Stepwise mutation of a minibinder against a dinitrogenase cofactor biosynthesis domain protein

The target was a dinitrogenase iron-molybdenum cofactor biosynthesis domain-containing protein from Actinomycetes.

Target sequence: MIAGDTPVLVHNCGEEEVRDAIQSAYPERNVRTGGDVRRPDGTQWTDHDVYDDDFVCEVACGGGKGKVAQMEERILPSAGGRRVAIYGPNLKGSVVKGIENLGVPVFRDMDDLITWVGPKP

Starting binder sequence: GKREREIEDDFFFVALLIYSIRRQQEMLKKGTPQYKALRRLRRKALRRLKRLAKAAGKKYEKEYKRYERIVKDVLSQ

Computed backbone of the complex, before any changes:
Amino acid sequence: MIAGDTPVLVHNCGEEEVRDAIQSAYPERNVRTGGDVRRPDGTQWTDHDVYDDDFVCEVACGGGKGKVAQMEERILPSAGGRRVAIYGPNLKGSVVKGIENLGVPVFRDMDDLITWVGPKP
Amino acid sequence: GKREREIEDDFFFVALLIYSIRRQQEMLKKGTPQYKALRRLRRKALRRLKRLAKAAGKKYEKEYKRYERIVKDVLSQ
């Protein structure tokens, strides 16, 4: 627990908080963090911030520098057919537009993300 | 070599992107901005995939049928 329960914007980039919130809302899911995704030769390709067998959610703590490229080049290709979103309460508008131009929804509000995730299919 | 591995890696990464896009589109209503964005991205990725398949096919001539099947599967359905 950090700083007397006051939210700290940069703490853990919110991955565990996002995982915990989704898992609490949908106990039947098995929501994980820090998922390693490997190339066919066994080397690391990317990782997934918050995910299960149905969705992948990138978590962005700041303005989102580099996130449009990361989404296009790594997250979308590695999602394995799962639904993809990004949660970023502080993302710059240009980043939001760039992500949306990839067809990926952007959530600034945790409750909206939880609604999008939904119960286990 | 190194250049051969890079072409093969790029091919599979683009094929995976196209697969992911199609799965996302199945979950969206046609005509929405998100669907249209994915359609544009898919078309761009398909052009790149075709270029990579030509390069790979020329270089991996006896494996050409494998690359052709992957392209065919991605383009169909």

Nothing was measured in the laboratory: all structures and effects on binding were computed predictions.

1. The first step applied F13R, L17F and R48K to the starting binder, the initial baseline. F13 lay against target R39 and W45, L17 against target L76 and P77, and R48 had no steady partner. Predicted affinity was lower, and the mutations were dropped. The variant could not be placed reliably on the target, so no contacts explained the loss.

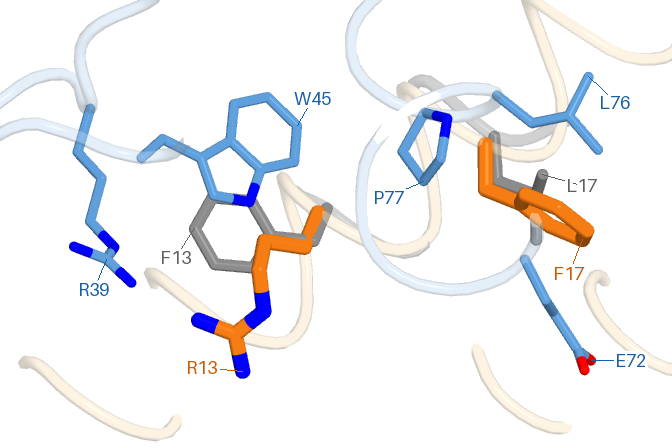
F13R and L17F laid onto the baseline pose, with old side chains gray, new ones orange, and target R39, W45, L76 and P77 blue. Each close-up shows one of several predicted models, with close polar atoms joined by dashes; the text goes by what most predictions agree on, which may be fewer bonds.

2. F13R again replaced the ring beside target R39 and W45, now with A45S at a position lacking steady contact. The predicted gain was large, and this became the baseline. Binder R13 rested against target E73 and P77, while S45 stayed unengaged. Arginine plausibly suited the acidic E73, although neither mutation was tested alone.

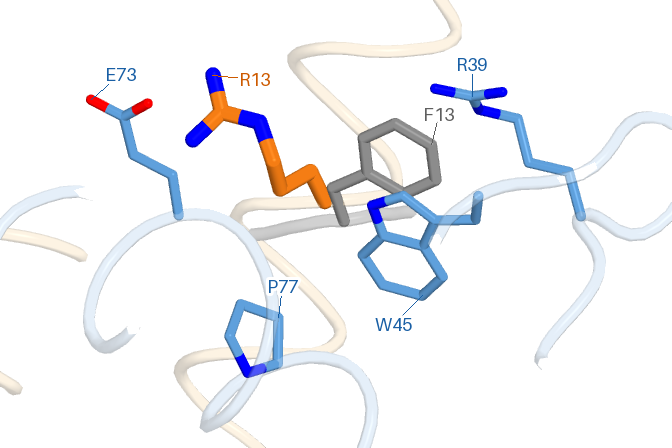
F13R with target R39, W45, E73 and P77.

3. L17E and Y19W changed the leucine on target L76 and P77 and a tyrosine that grazed target G80 and G81. The pair was predicted to be very damaging and was discarded. No dependable pose emerged, but burying a carboxylate against nonpolar side chains may have been costly.

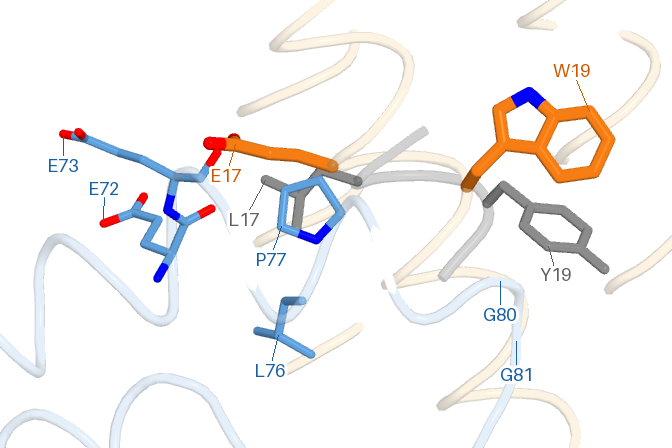
L17E and Y19W laid onto the baseline pose near target L76, P77, G80 and G81.

4. L17F came next with L28G and A37T. L17 touched target L76 and P77, A37 in helix 2 touched target N101, and loop residue L28 had no lasting contact. In the prediction, the variant scored far below the baseline, which was retained. Its placement was uncertain, leaving the cause unknown.

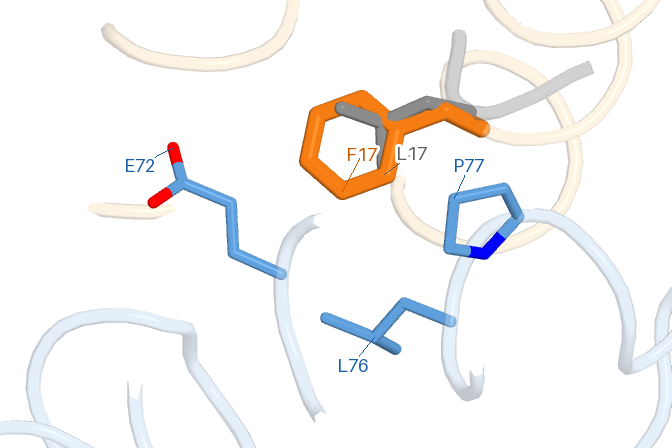
L17F with target E72, L76 and P77.

5. This step combined R13D, L17M, R23K and Q34R. R13 met target E73 and P77, L17 met target L76 and P77, R23 met target G81, and Q34 brushed target G103 and P105. A large predicted loss ruled the set out. The pose was unresolved, though repulsion between binder D13 and target E73 could have contributed.

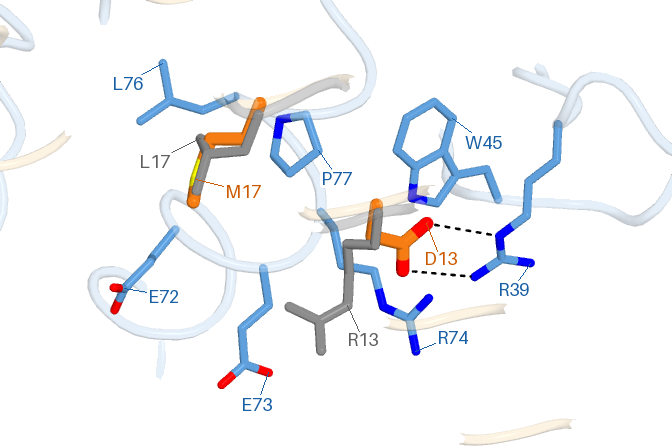
R13D and L17M with target E73, R74, L76 and P77.

6. Of the residues changed by V14I, L28G and A37S, only A37 had a steady partner, target N101. Predicted affinity was much higher, and all three mutations were carried forward. Binder S37 touched target L102 and hydrogen-bonded to its backbone, while I14 and G28 remained unengaged. The binder also shifted: its D9 gained contact with target W45 and a salt bridge to target R74, and its F12 reached target R38. Binder L17 and S20 lost their links to target L76, and binder R23 left target G81. The added hydroxyl may have favored this pose, as might a more flexible loop.

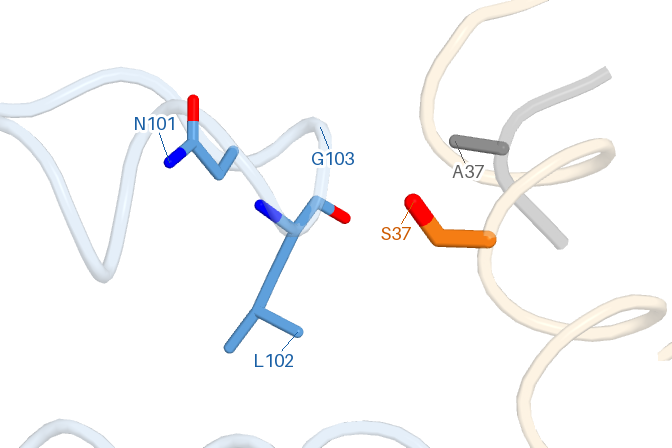
A37S with target N101, L102 and G103, the old binder laid onto the new pose.

7. R5Y, L16Y, L38R and R48H spanned both contacting helices. R5 and R48 formed salt bridges with target D41 and E73, respectively; L16 sat on target W45, P77 and S78, and L38 on target L76. The set was predicted to destabilize the complex greatly and was rejected. No trustworthy pose was found, but removing two salt bridges while charging a nonpolar contact offered a plausible explanation.

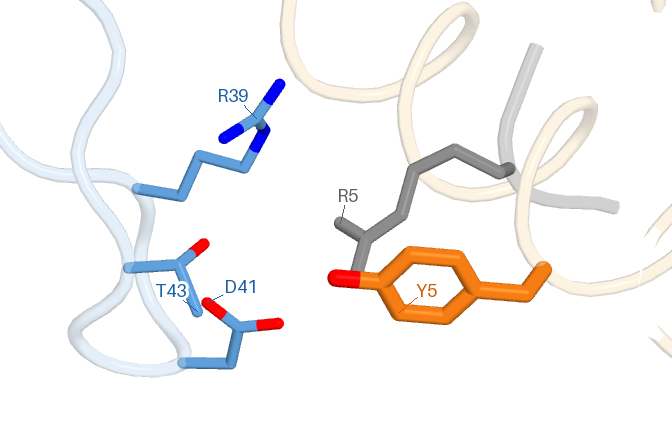
R5Y laid onto the baseline pose near target R39, D41 and T43.

8. L16M altered the leucine on target W45, P77 and S78, and R40K the arginine hydrogen-bonded to the backbone of target N101. The predicted loss was large, so the baseline stood. Binder M16 kept target W45 and P77 but not S78, and binder K40 held no steady contact. The pose shifted, restoring the contacts lost in step 6 while parting binder D9 from target W45 and R74. Even conservative replacements, it seemed, could change how the whole binder sat.

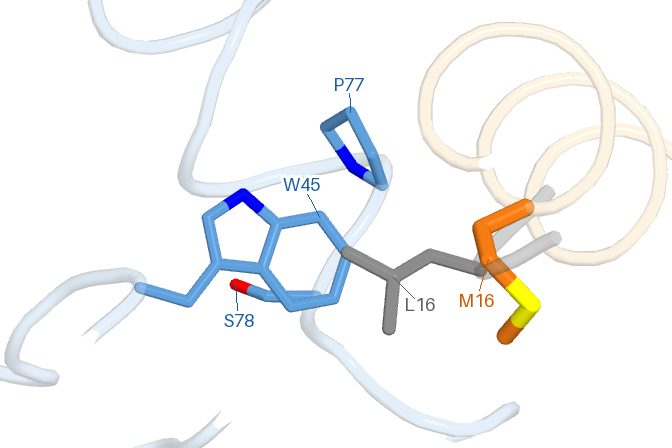
L16M with target W45, P77 and S78.

9. I14V, a reversion at a noncontacting position, accompanied L17F and S20A. L17 touched target P77, while S20 lay against target G80 and hydrogen-bonded to the backbones of both. The combination was predicted to be advantageous and became the baseline. Binder F17 and A20 rested on target P77 and G80, respectively. Binder S37 gained a hydrogen bond to the backbone of target G103, while binder Q24 and K29 lost theirs to target G80 and G81. These exchanges did not clearly explain the gain. Given steps 1 and 4, the effect of L17F may have depended on its neighbors or the pose.

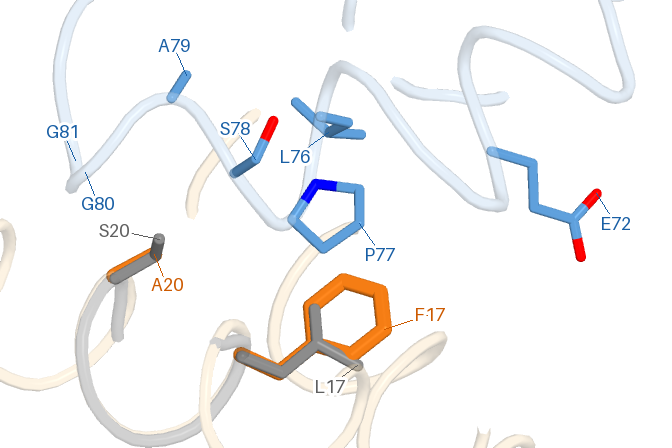
S20A and L17F with target L76, P77, G80 and G81.

10. Y19F removed a hydroxyl from the ring on target G80, and L38N replaced the leucine on target L76. Predicted affinity was far lower, and neither was kept. The binding geometry was uncertain. As in step 7, a polar residue at binder position 38 was probably a poor partner for the target's leucine, although Y19F could also have mattered.

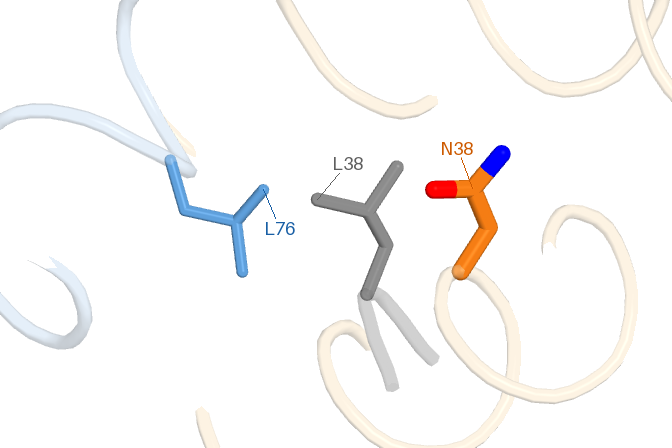
L38N laid onto the baseline pose beside target L76.

11. D9E, F12Y, R40I and K44F were made together. D9 paired with target R39 and R74 and touched W45, while F12 covered target R38, R39, P40 and W45. Binder R40 bonded to the backbone of target N101, and binder K44 paired with target E72. The set was predicted to be severely damaging and was dropped. Without a reliable pose, the removal of two polar links from helix 2 was only one possible cause.

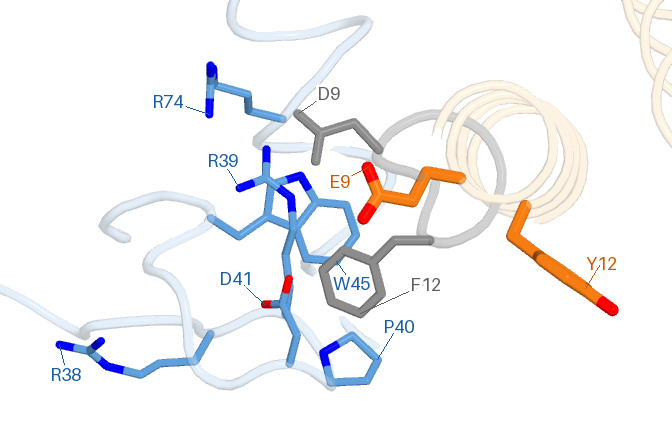
D9E and F12Y with target R38, R39, P40, W45 and R74.

12. F12E, F17M and M27H changed three residues along helix 1, which touched the target's R38, R39, P40 and W45 patch, its P77, and its G81, respectively. The modelled variant scored far below the baseline and was set aside. It had no well-defined placement; glutamate presumably could not replace the broad nonpolar face of binder F12.

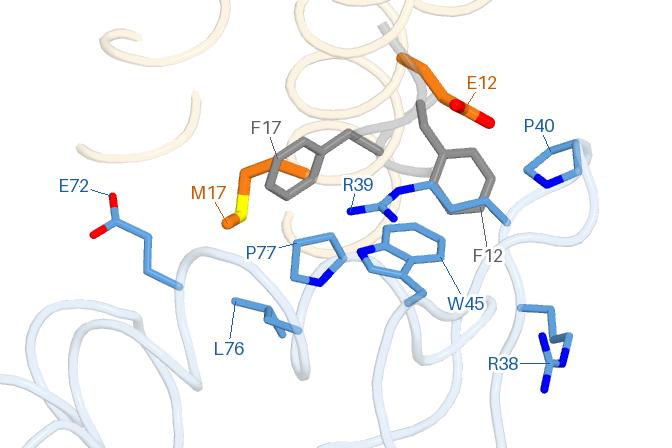
F12E and F17M with target R38, R39, P40, W45 and P77.

13. F12R replaced the same ring, alongside R13A and K44A. R13 now lay on target W45 and P77 and held target E73 by a salt bridge and a backbone hydrogen bond; K44 paired with target E72. A large predicted loss left the baseline unchanged. New contacts could not be assigned, but alanine cannot form either salt bridge, and target R38 and R39 may have repelled binder R12.

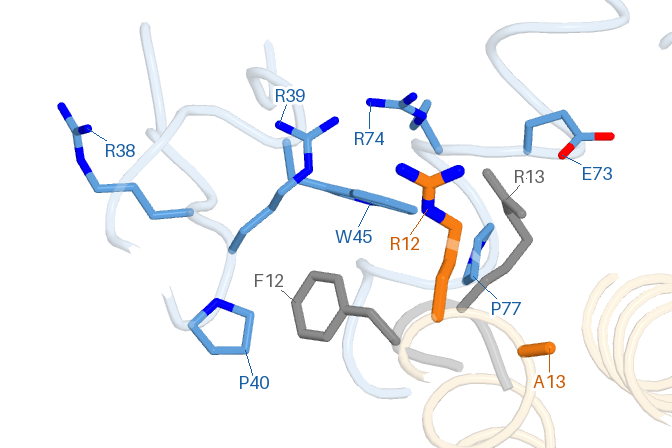
F12R and R13A laid onto the baseline pose near target R38, R39, W45, E73 and P77.

14. D9T and R48M neutralized two residues: D9, paired with target R39 and R74, and R48, paired with target E73. They were predicted to destabilize the complex strongly and were not retained. Although the pose was undetermined, the result suggested that salt bridges at one or both positions mattered.

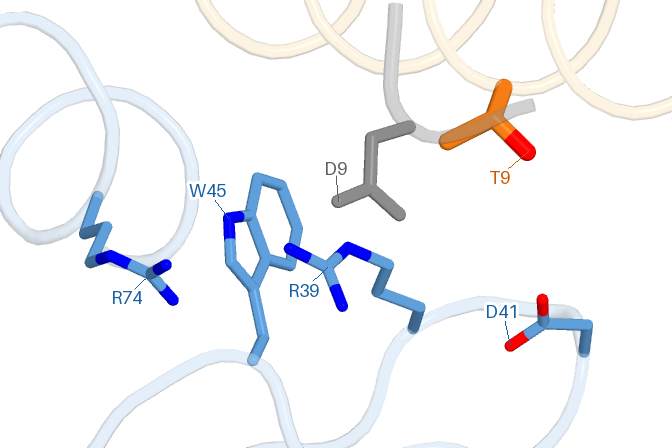
D9T with target R39, D41, W45 and R74.

15. This step introduced I7T, Q24Y, S37T and R42L. Q24 hydrogen-bonded to the target backbone at G81, and S37 at L102 and G103; I7 and R42 had no steady partners. Predicted affinity was higher, and all four entered the baseline. Binder Y24 lay on target G81 and bonded to the backbone of target R82. Binder T37 kept the L102 bond, while binder Q34 took up one to target G103, giving up target L76 and R82. Binder K29 regained its bond to target G81. The tyrosine ring may have suited the exposed glycine backbone, but indirect effects of the noncontacting T7 and L42 could not be excluded.

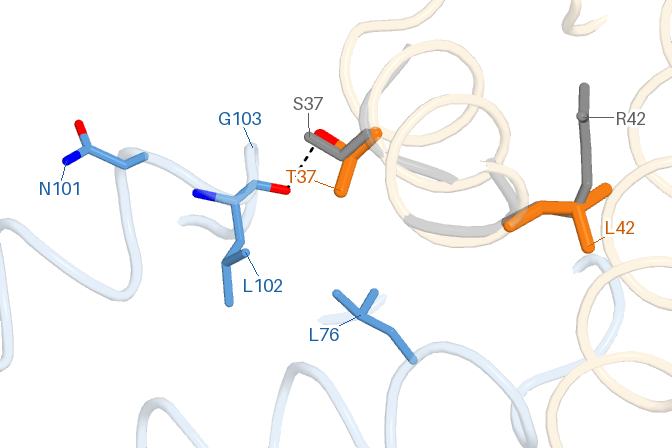
S37T and R42L with target L76, N101, L102 and G103.

16. L16F, F17S and Y19L changed the middle of helix 1, where L16 touched target W45, P77 and S78, F17 touched target P77, and Y19 touched target G80. The result was a predicted loss, and the baseline was kept. Binder F16 exchanged target P77 for V37, binder S17 only skimmed P77, and binder L19 had no lasting contact. Binder F12 and R40 also lost target R38 and N101, respectively. Poorer coverage of the proline was one likely contributor.

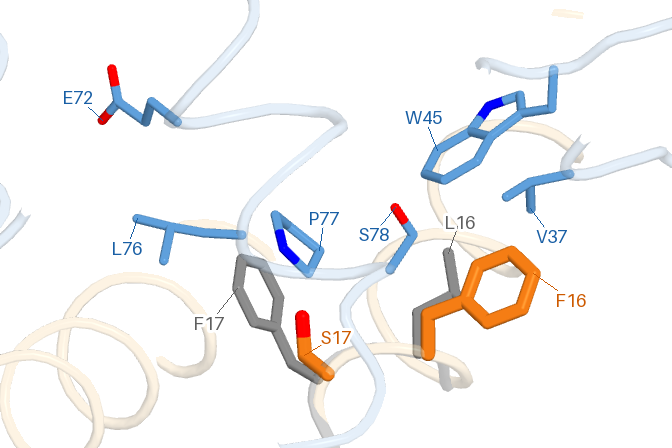
L16F and F17S with target V37, W45, P77 and S78.

The best design came from step 15, with a confidently modelled interface and a predicted affinity far above that of the start. It carried I7T, F13R, L17F, S20A, Q24Y, L28G, A37T, R42L and A45S. Three of these had together given a large predicted loss in step 4, a sign that context mattered.

Final binder sequence: GKRERETEDDFFRVALFIYAIRRYQEMGKKGTPQYKTLRRLLRKSLRRLKRLAKAAGKKYEKEYKRYERIVKDVLSQ

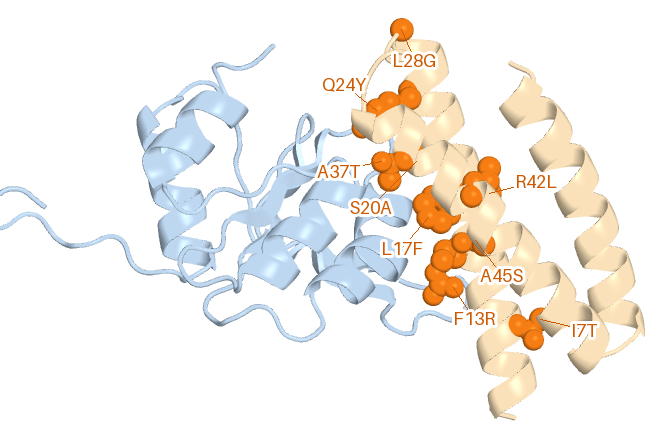
The final complex, with the target pale blue, the binder pale orange, and side chains that differ from the start as orange spheres.

The predictions favored a nonpolar center flanked by complementary charges, although no step isolated a single mutation. In the center, binder F12 and L16 covered target W45, leucine or phenylalanine at binder position 17 covered target P77, and binder L38 met target L76. Around these, binder D9 paired with target R39 and R74, binder R13 and R48 with target E73, binder K44 with target E72, and binder R5 with target D41.

The favored designs also engaged exposed backbone. Binder Y19, a small residue at position 20, and Y24 lay along target G80 to R82. A small hydroxyl side chain at binder position 37, together with Q34 and R40, hydrogen-bonded to target N101 to G103. The predictions disfavored combinations that put charged or small polar residues at binder positions 12, 17 or 38, replaced L16 or R40, or removed the charges that formed salt bridges.